Researcher: What surface does this nanobody cover on its target, the bacterial co-chaperonin GroES?

The target sequence is MKIRPLDDRVVVEPSEPEEKTAGGIVLPDTAREKPLHGKVIAAGPGKLLEKSGERGKMSVKVGDTVIYGKYSGTEVELEGEKYVILRESDILAIQE

The starting binder is EVQLVESGGGLVQPGGSLRLSCAASGFTVNQSSVSWVRQAPGKGLEWIGRIYAFAVTEYNPSLKSLVTISRDNSKNTLYLQMNSLRAEDTATYYCAKLQNGGRSPAYNIGALAYWGQGTTVTVSS

A model of the two together, with the target as the first chain:
Amino acid sequence: MKIRPLDDRVVVEPSEPEEKTAGGIVLPDTAREKPLHGKVIAAGPGKLLEKSGERGKMSVKVGDTVIYGKYSGTEVELEGEKYVILRESDILAIQE
Amino acid sequence: EVQLVESGGGLVQPGGSLRLSCAASGFTVNQSSVSWVRQAPGKGLEWIGRIYAFAVTEYNPSLKSLVTISRDNSKNTLYLQMNSLRAEDTATYYCAKLQNGGRSPAYNIGALAYWGQGTTVTVSS
Repeated sequence: MKIRPLDDRVVVEPSEPEEKTAGGIVLPDTAREKPLHGKVIAAGPGKLLEKSGERGKMSVKVGDTVIYGKYSGTEVELEGEKYVILRESDILAIQE
Repeated sequence: EVQLVESGGGLVQPGGSLRLSCAASGFTVNQSSVSWVRQAPGKGLEWIGRIYAFAVTEYNPSLKSLVTISRDNSKNTLYLQMNSLRAEDTATYYCAKLQNGGRSPAYNIGALAYWGQGTTVTVSS
């Protein structure tokens, strides 16, 4: 299955494993959220600019390693593998 | 069951090229991350690169100019193209994969769960 993100969205493969207890229960986060890292595997064409009808440039491209917040975006599962769909605004930084 | 089988190793002269194959079963190569790793005689494991879902690649910076990872989805097979080979590239070459649903930075060899038997490349004049 192939996903094509729309507008300013990107599909990211997270680099960090899920945090779990010995029983497989996901632990609640602390009051302070830590950022996550991931590889951009797909990127949209850019946000449609209402006034001009043109697309804004994406600051993020396929192959970038990005830093984003743990609760940002939407998780999606593709054939047993988990990905996150983020908007460009959800991305905190590109790791160079 | 996940299985990885490397092939295509052999003897090659310095300056030569070689393409290694990694035949995969038990998962779809187009939708999984698979890594190439090598081990020179008497040395530790060295990460070569990873191919992610949808053909995104990432390489060890020290090897980036020498190698290209690709795949053939119809054969469920990955390839490692090596060019301008040197004696120091003599090694056993492996393809390897994380556990299903596993995640790890590409350079982290310790997280790889499924390994092939490896294929040996000897670069000698």

Modeller: It covers a patch of strands and neighboring loops, including the target's amino terminus, where many glutamates lie among lysines and a few hydrophobic side chains. All structures and outcomes here are computed, and none is confirmed by experiment. Numbering runs sequentially along each chain, without an antibody scheme. Each step edits the binder and is compared with the current lead, the best design so far.

Researcher: What comes of p.Glu58Arg in CDR2 with p.Arg103His in CDR3?

Modeller: Predicted affinity is far lower. In the starting binder, Glu58 forms a salt bridge with target Lys39, and Arg103 bridges to target Glu13 and Glu81. The variant cannot be placed reliably, plausibly because both positions lose their complementary charge.

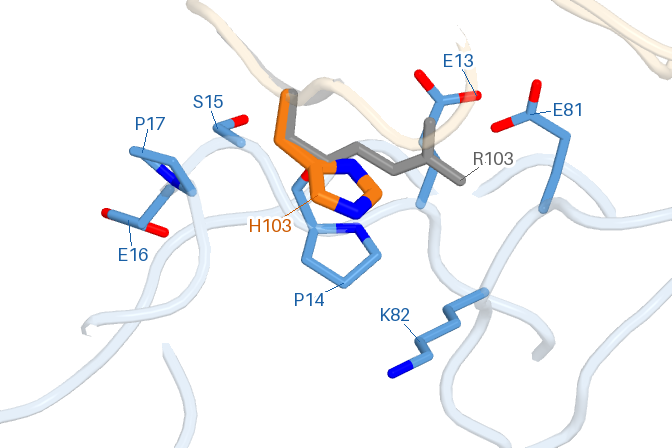
The p.Arg103His edit is overlaid on the earlier pose, with the old side chain gray, the new one orange, and target residues including Glu13 and Glu81 blue. Only one of the repeated predictions is pictured each time, with dashes for its possible hydrogen bonds; the text follows the consensus of the predictions, so the two can differ.

Researcher: And p.Thr28His in CDR1 with p.Pro105Leu in CDR3?

Modeller: The pair is expected to reduce affinity sharply. Binder Thr28 and Pro105 only graze target Glu79 and Ser15, respectively, and the variant's position is uncertain, so contacts do not explain the drop.

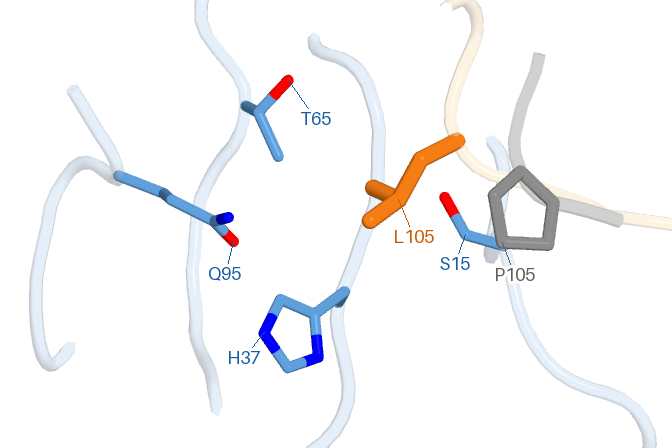
The p.Pro105Leu edit appears with target Ser15 and His37.

Researcher: How about p.Gln31Asn in CDR1 and p.Ser104Asn in CDR3?

Modeller: They are computed to be unfavorable. Binder Gln31 hydrogen-bonds to target Glu79 and the Met1 backbone, while binder Ser104 pairs backbone to backbone with target Ser15. No dependable arrangement emerges afterward. The shorter Asn31 might not reach its partners, but either edit could be responsible.

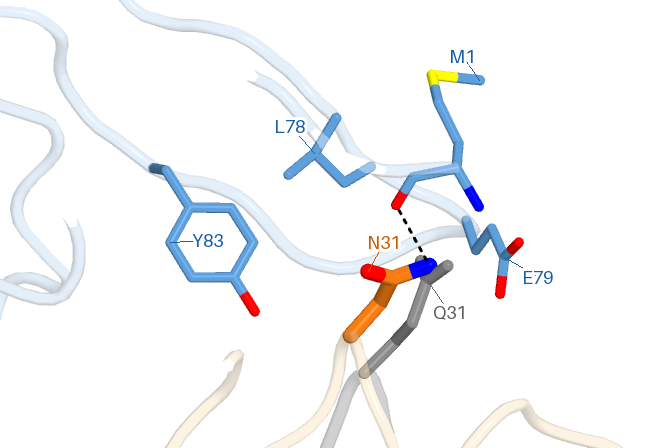
Target Met1 and Glu79 accompany p.Gln31Asn.

Researcher: What about p.Arg50Tyr in CDR2 with p.Arg103Pro?

Modeller: That variant is far inferior by the score. Its placement is unresolved. Binder Arg50 only brushes target Glu13, but Arg103 supplies salt bridges and a hydrogen bond to the target's Lys82 backbone, none of which a proline side chain can make.

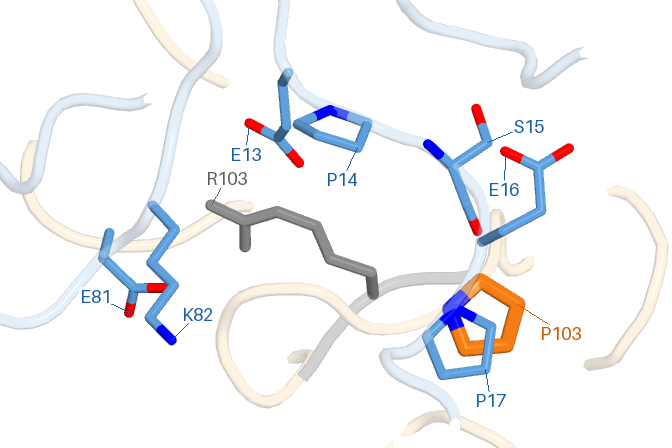
Overlaid on the earlier pose, p.Arg103Pro appears with target Glu13, Glu81 and Lys82.

Researcher: Suppose p.Arg50Lys comes with p.Gly101Tyr in CDR3?

Modeller: This is predicted to weaken binding greatly. The backbone of binder Gly101 hydrogen-bonds to target Glu81, and the variant has no trustworthy pose. The loop may need glycine's small size or flexibility, though this step does not isolate that.

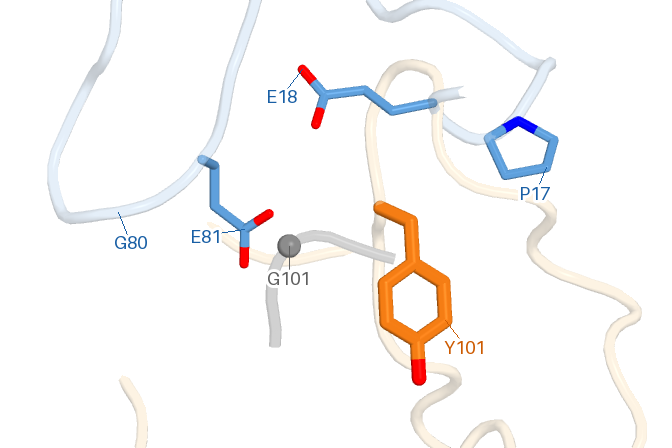
Target Gly80 and Glu81 are drawn with p.Gly101Tyr on the earlier pose.

Researcher: What does p.Ser104Thr do alone?

Modeller: Predicted affinity is much lower. The model cannot settle on a placement. Threonine could in principle keep the backbone bond to target Ser15, so perhaps its branched side chain crowds or reshapes the loop.

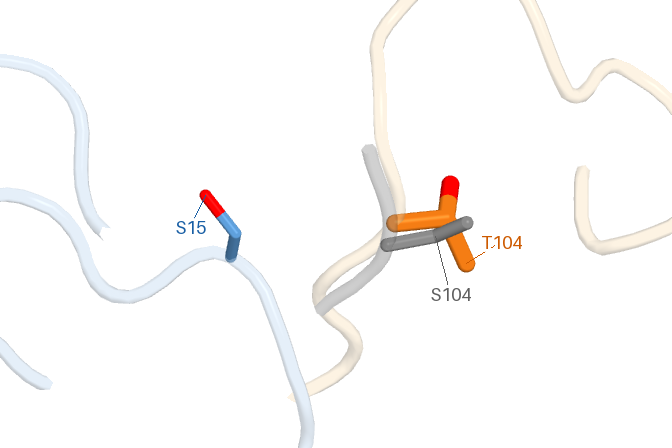
The p.Ser104Thr edit is shown beside target Ser15.

Researcher: And p.Gln31Tyr alone?

Modeller: It is expected to enhance affinity, and becomes the current lead. Binder Tyr31 gives up the hydrogen bond to target Glu79 but still rests against it and keeps its Met1 contacts. It adds packing against target Leu78 and a backbone hydrogen bond to Tyr83. The ring probably suits this partly hydrophobic corner.

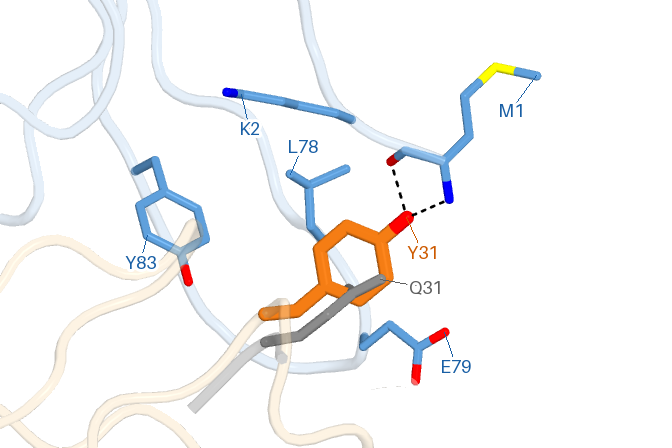
The p.Gln31Tyr edit appears with target Met1, Leu78, Glu79 and Tyr83.

Researcher: What follows from p.Ser33Asp in CDR1 with p.Ser104Thr?

Modeller: The combination is computed to be strongly unfavorable. In the current lead, binder Ser33 hydrogen-bonds to target Glu13, and Ser104 now only skims target Ser15. The variant's contacts are uncertain. Aspartate may repel Glu13, but Thr104 is already costly alone in the starting design.

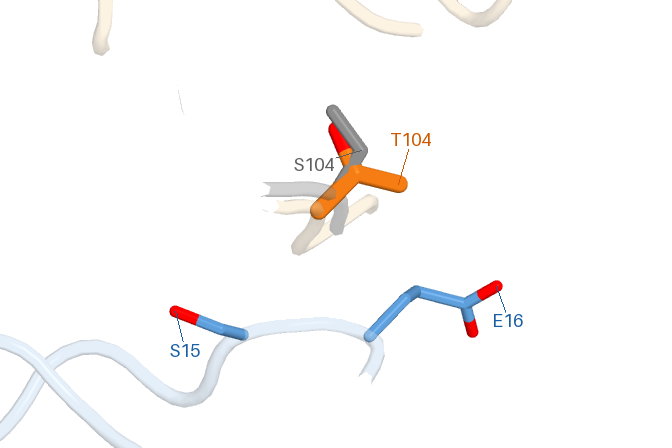
On the earlier pose, p.Ser104Thr is shown with target Ser15 and Glu16.

Researcher: How does p.Tyr31Leu fare with p.Asn100Asp in CDR3?

Modeller: It is inferior by the score. Binder Leu31 keeps contact with target Glu79 and Tyr83 but loses Met1 and Leu78. Binder Asp100 loses asparagine's faint contact with target Gly80 and Glu81, and neighboring Gly101 loses its bond to Glu81. Reduced packing and charge repulsion may both contribute.

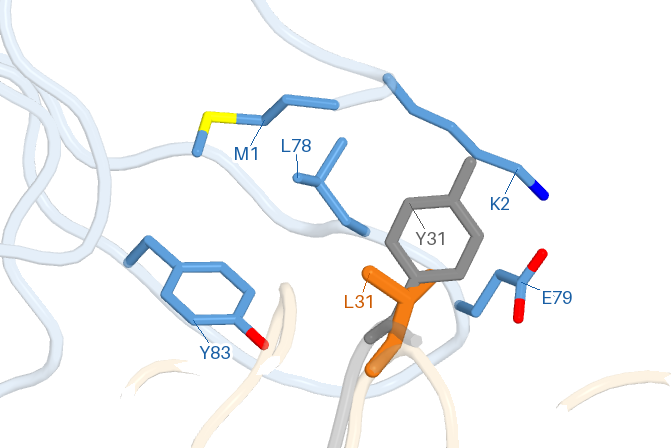
Target Met1, Leu78 and Glu79 accompany p.Tyr31Leu.

Researcher: What about p.Ser32Arg in CDR1 with p.Glu58Lys?

Modeller: They are expected to reduce affinity greatly. No reliable complex results. Binder Ser32 lightly touches target Glu81 and Tyr83, where arginine may not fit, and Lys58 would put a positive charge opposite target Lys39.

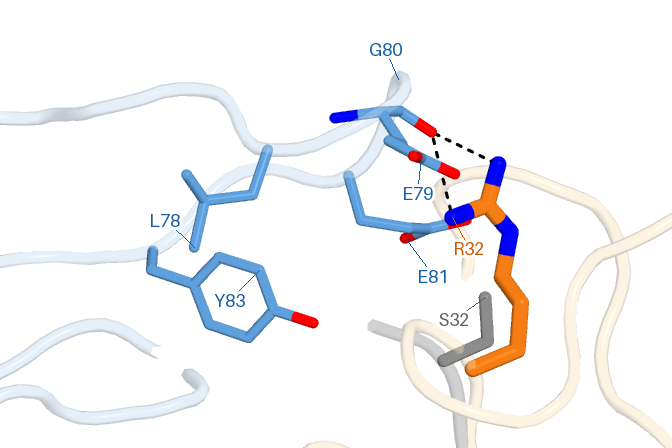
The p.Ser32Arg edit is drawn with target Glu81 and Tyr83.

Researcher: And p.Thr28Lys with p.Tyr31Arg?

Modeller: Predicted affinity is far lower. The binder loses the ring lying against target Met1, Leu78 and Glu79, and its position becomes unclear. Adding positive charge near a glutamate is apparently not enough.

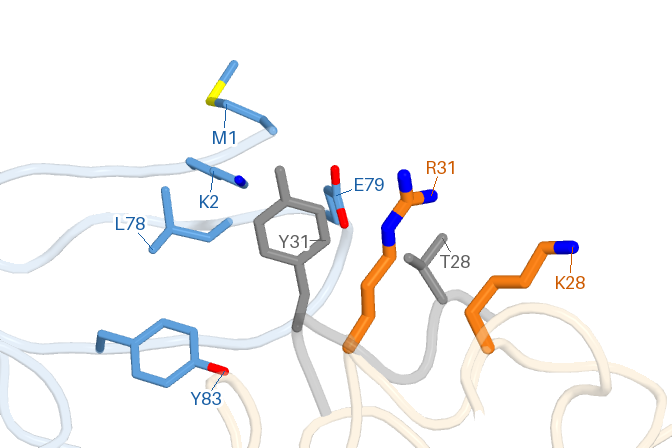
Both p.Tyr31Arg and p.Thr28Lys appear with target Met1, Lys2 and Glu79.

Researcher: What happens with p.Phe54Met in CDR2 and p.Ser104Gly?

Modeller: These are predicted to weaken binding. Binder Met54 sits against target Ile41 as phenylalanine does, Gly104 loses the light touch on target Ser15, and binder Tyr31 gains a hydrogen bond to the target's Lys2 backbone. These contacts do not clearly explain the decline.

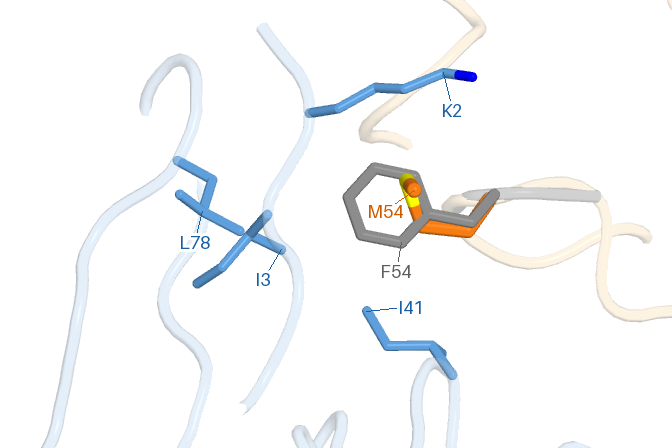
Target Ile3, Ile41 and Leu78 are shown with p.Phe54Met.

Researcher: How about p.Val56Ser in CDR2?

Modeller: By the score, it is far inferior. Binder Val56 nestles against target Lys39 and Ile41, whereas the serine variant cannot be placed with confidence. A small polar group probably cannot replace valine's packing against isoleucine and the lysine's hydrocarbon stem.

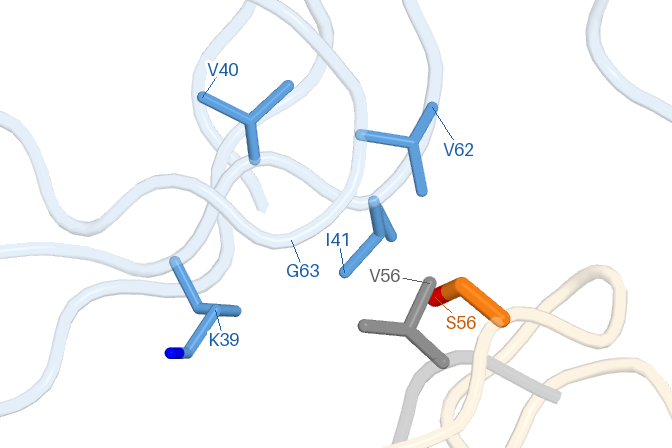
The p.Val56Ser edit appears with target Lys39 and Ile41.

Researcher: And p.Thr28His with p.Ser33Tyr?

Modeller: This step is computed to be highly unfavorable. The binder's Thr28 grazes target Glu79, and its Ser33 bonds to target Glu13. The new arrangement is unresolved. Tyrosine may be too bulky there, although His28 could also contribute.

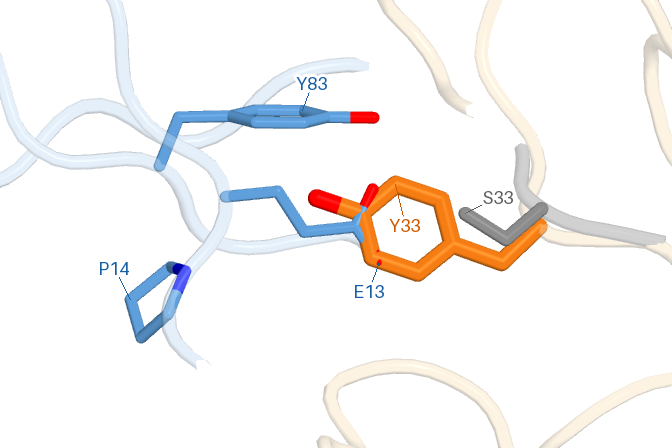
Target Glu13 and Tyr83 accompany p.Ser33Tyr on the earlier pose.

Researcher: What comes of p.Tyr31Thr with p.Gln99Arg in CDR3?

Modeller: Predicted affinity is higher, and both edits enter the current lead. Binder Thr31 loses target Leu78 and the hydrogen bond to Met1, but gains one to Glu79 and keeps the Tyr83 bond. Nearby, the binder's Thr28 settles against target Glu79, its Asn30 bonds to the Met1 backbone, and its Ser32 meets target Glu81. Neither residue at binder position 99 makes a lasting contact. A closer CDR1 fit or attraction between arginine and the acidic surface could be responsible.

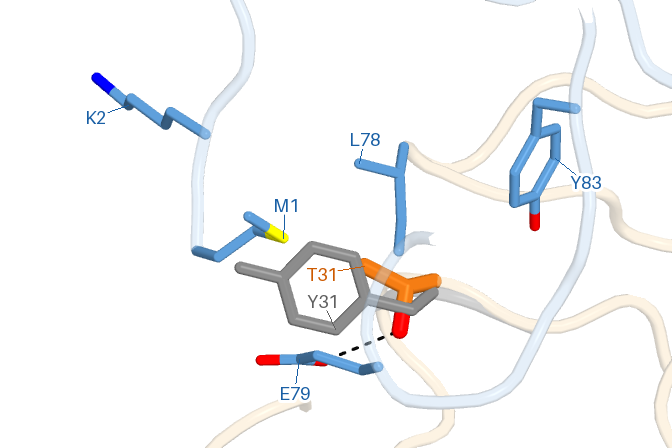
The p.Tyr31Thr edit is shown with target Met1, Glu79 and Tyr83.

Researcher: How about p.Ala55Gly in CDR2 with p.Asn100Ile?

Modeller: The pair is predicted to strengthen binding and is carried forward. Binder Ile100 packs against target Gly80, which asparagine only brushes, while binder Thr31 loses its packing with target Glu79. Binder position 55 has no persistent contact either way. The new packing may help, but so might glycine's flexibility.

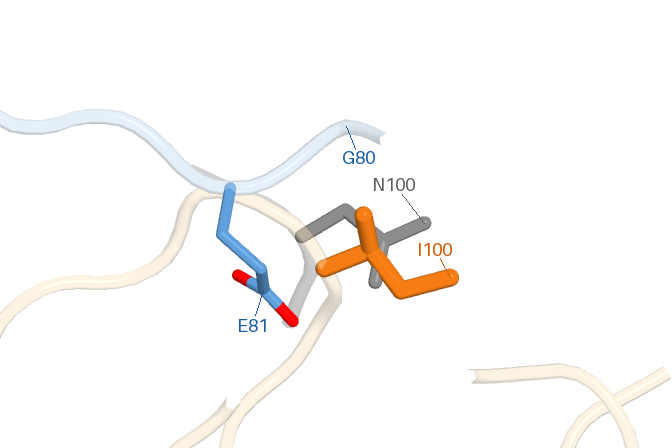
Target Gly80 and Glu81 appear with p.Asn100Ile.

Researcher: What about p.Ser32Asp with p.Arg99Lys?

Modeller: They are expected to reduce affinity sharply. Binder Ser32 now lies against target Glu81 and hydrogen-bonds to it, while binder Arg99 just reaches it. The variant has no dependable placement, possibly because aspartate repels that glutamate.

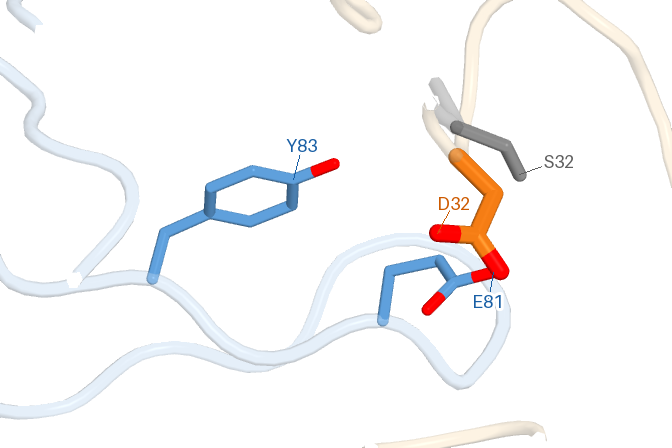
Overlaid on the earlier pose, p.Ser32Asp appears with target Glu81 and Tyr83.

Researcher: And p.Glu58Arg with p.Arg103Ile?

Modeller: This is predicted to weaken binding greatly. Binder Glu58 still pairs with target Lys39, while Arg103 now bridges to target Glu18 and Glu75 and lies along Pro14 and Glu16. The variant's pose is uncertain, plausibly because neither replacement can form those salt bridges.

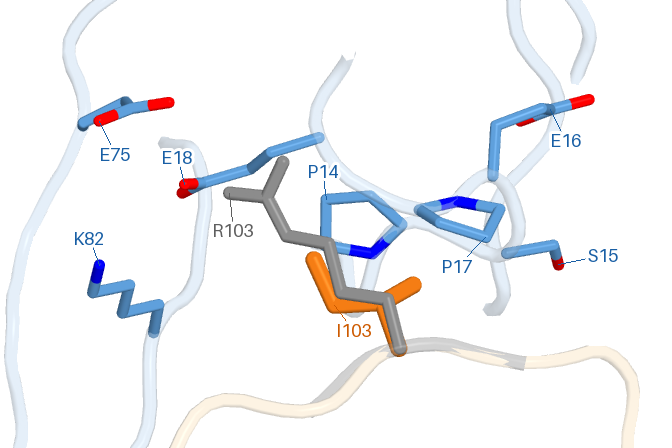
Target Pro14, Glu18 and Glu75 are drawn with p.Arg103Ile on the earlier pose.

Researcher: What does p.Ser33His do?

Modeller: It is computed to be unfavorable. Binder His33 keeps the hydrogen bond to target Glu13 and adds packing there, but binder Thr31 loses its packing against target Met1. The larger side chain may displace CDR1.

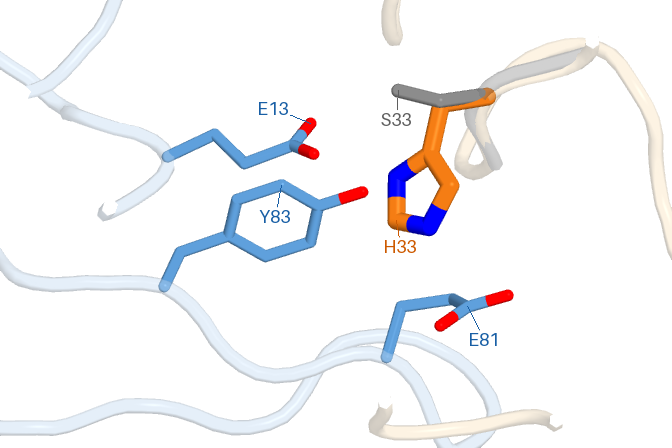
The p.Ser33His edit appears with target Glu13, Glu81 and Tyr83.

Researcher: Which design ranks highest overall?

Modeller: The one carrying p.Gln31Thr, p.Ala55Gly, p.Gln99Arg and p.Asn100Ile, whose predicted affinity is far higher than the start's.

Its sequence is EVQLVESGGGLVQPGGSLRLSCAASGFTVNTSSVSWVRQAPGKGLEWIGRIYAFGVTEYNPSLKSLVTISRDNSKNTLYLQMNSLRAEDTATYYCAKLRIGGRSPAYNIGALAYWGQGTTVTVSS

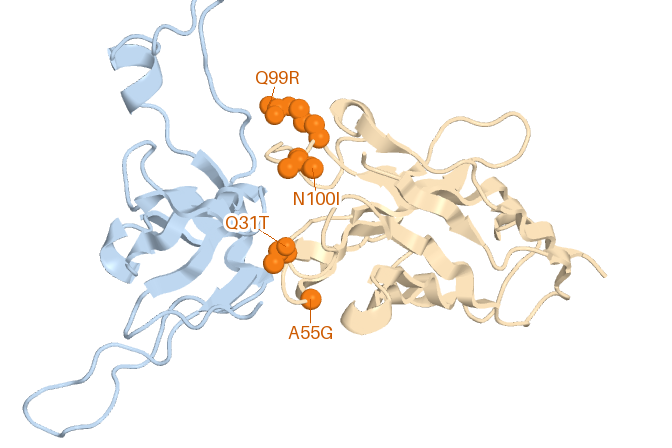
The whole final complex shows the target in pale blue, the binder in pale orange, and side chains that differ from the start as orange spheres.

Researcher: What does this target want from a binder?

Modeller: The predictions favor precisely placed charges. In the confidently modelled final interface, binder Arg50 pairs with target Glu13, binder Lys97 with target Glu81, binder Arg103 with target Glu18 and Glu75, and binder Glu58 with target Lys39.

They also favor small hydroxyl side chains at binder positions 28, 31, 32 and 33, bonding to target Glu79, Glu81 and Glu13, although tyrosine also suits position 31. Hydrophobic packing comes from binder Phe54 against target Ile3, Ile41 and Leu78, binder Tyr52 and Val56 against target Lys39, and binder Ile100 against target Gly80. The binder's Gly101 and Ser104 supply backbone hydrogen bonds.

Single edits argue against serine at binder position 56, threonine at 104 and histidine at 33. Paired edits suggest, less certainly, avoiding a positive charge at 58, the loss of Arg103, and acidic or bulky side chains at 32 and 33.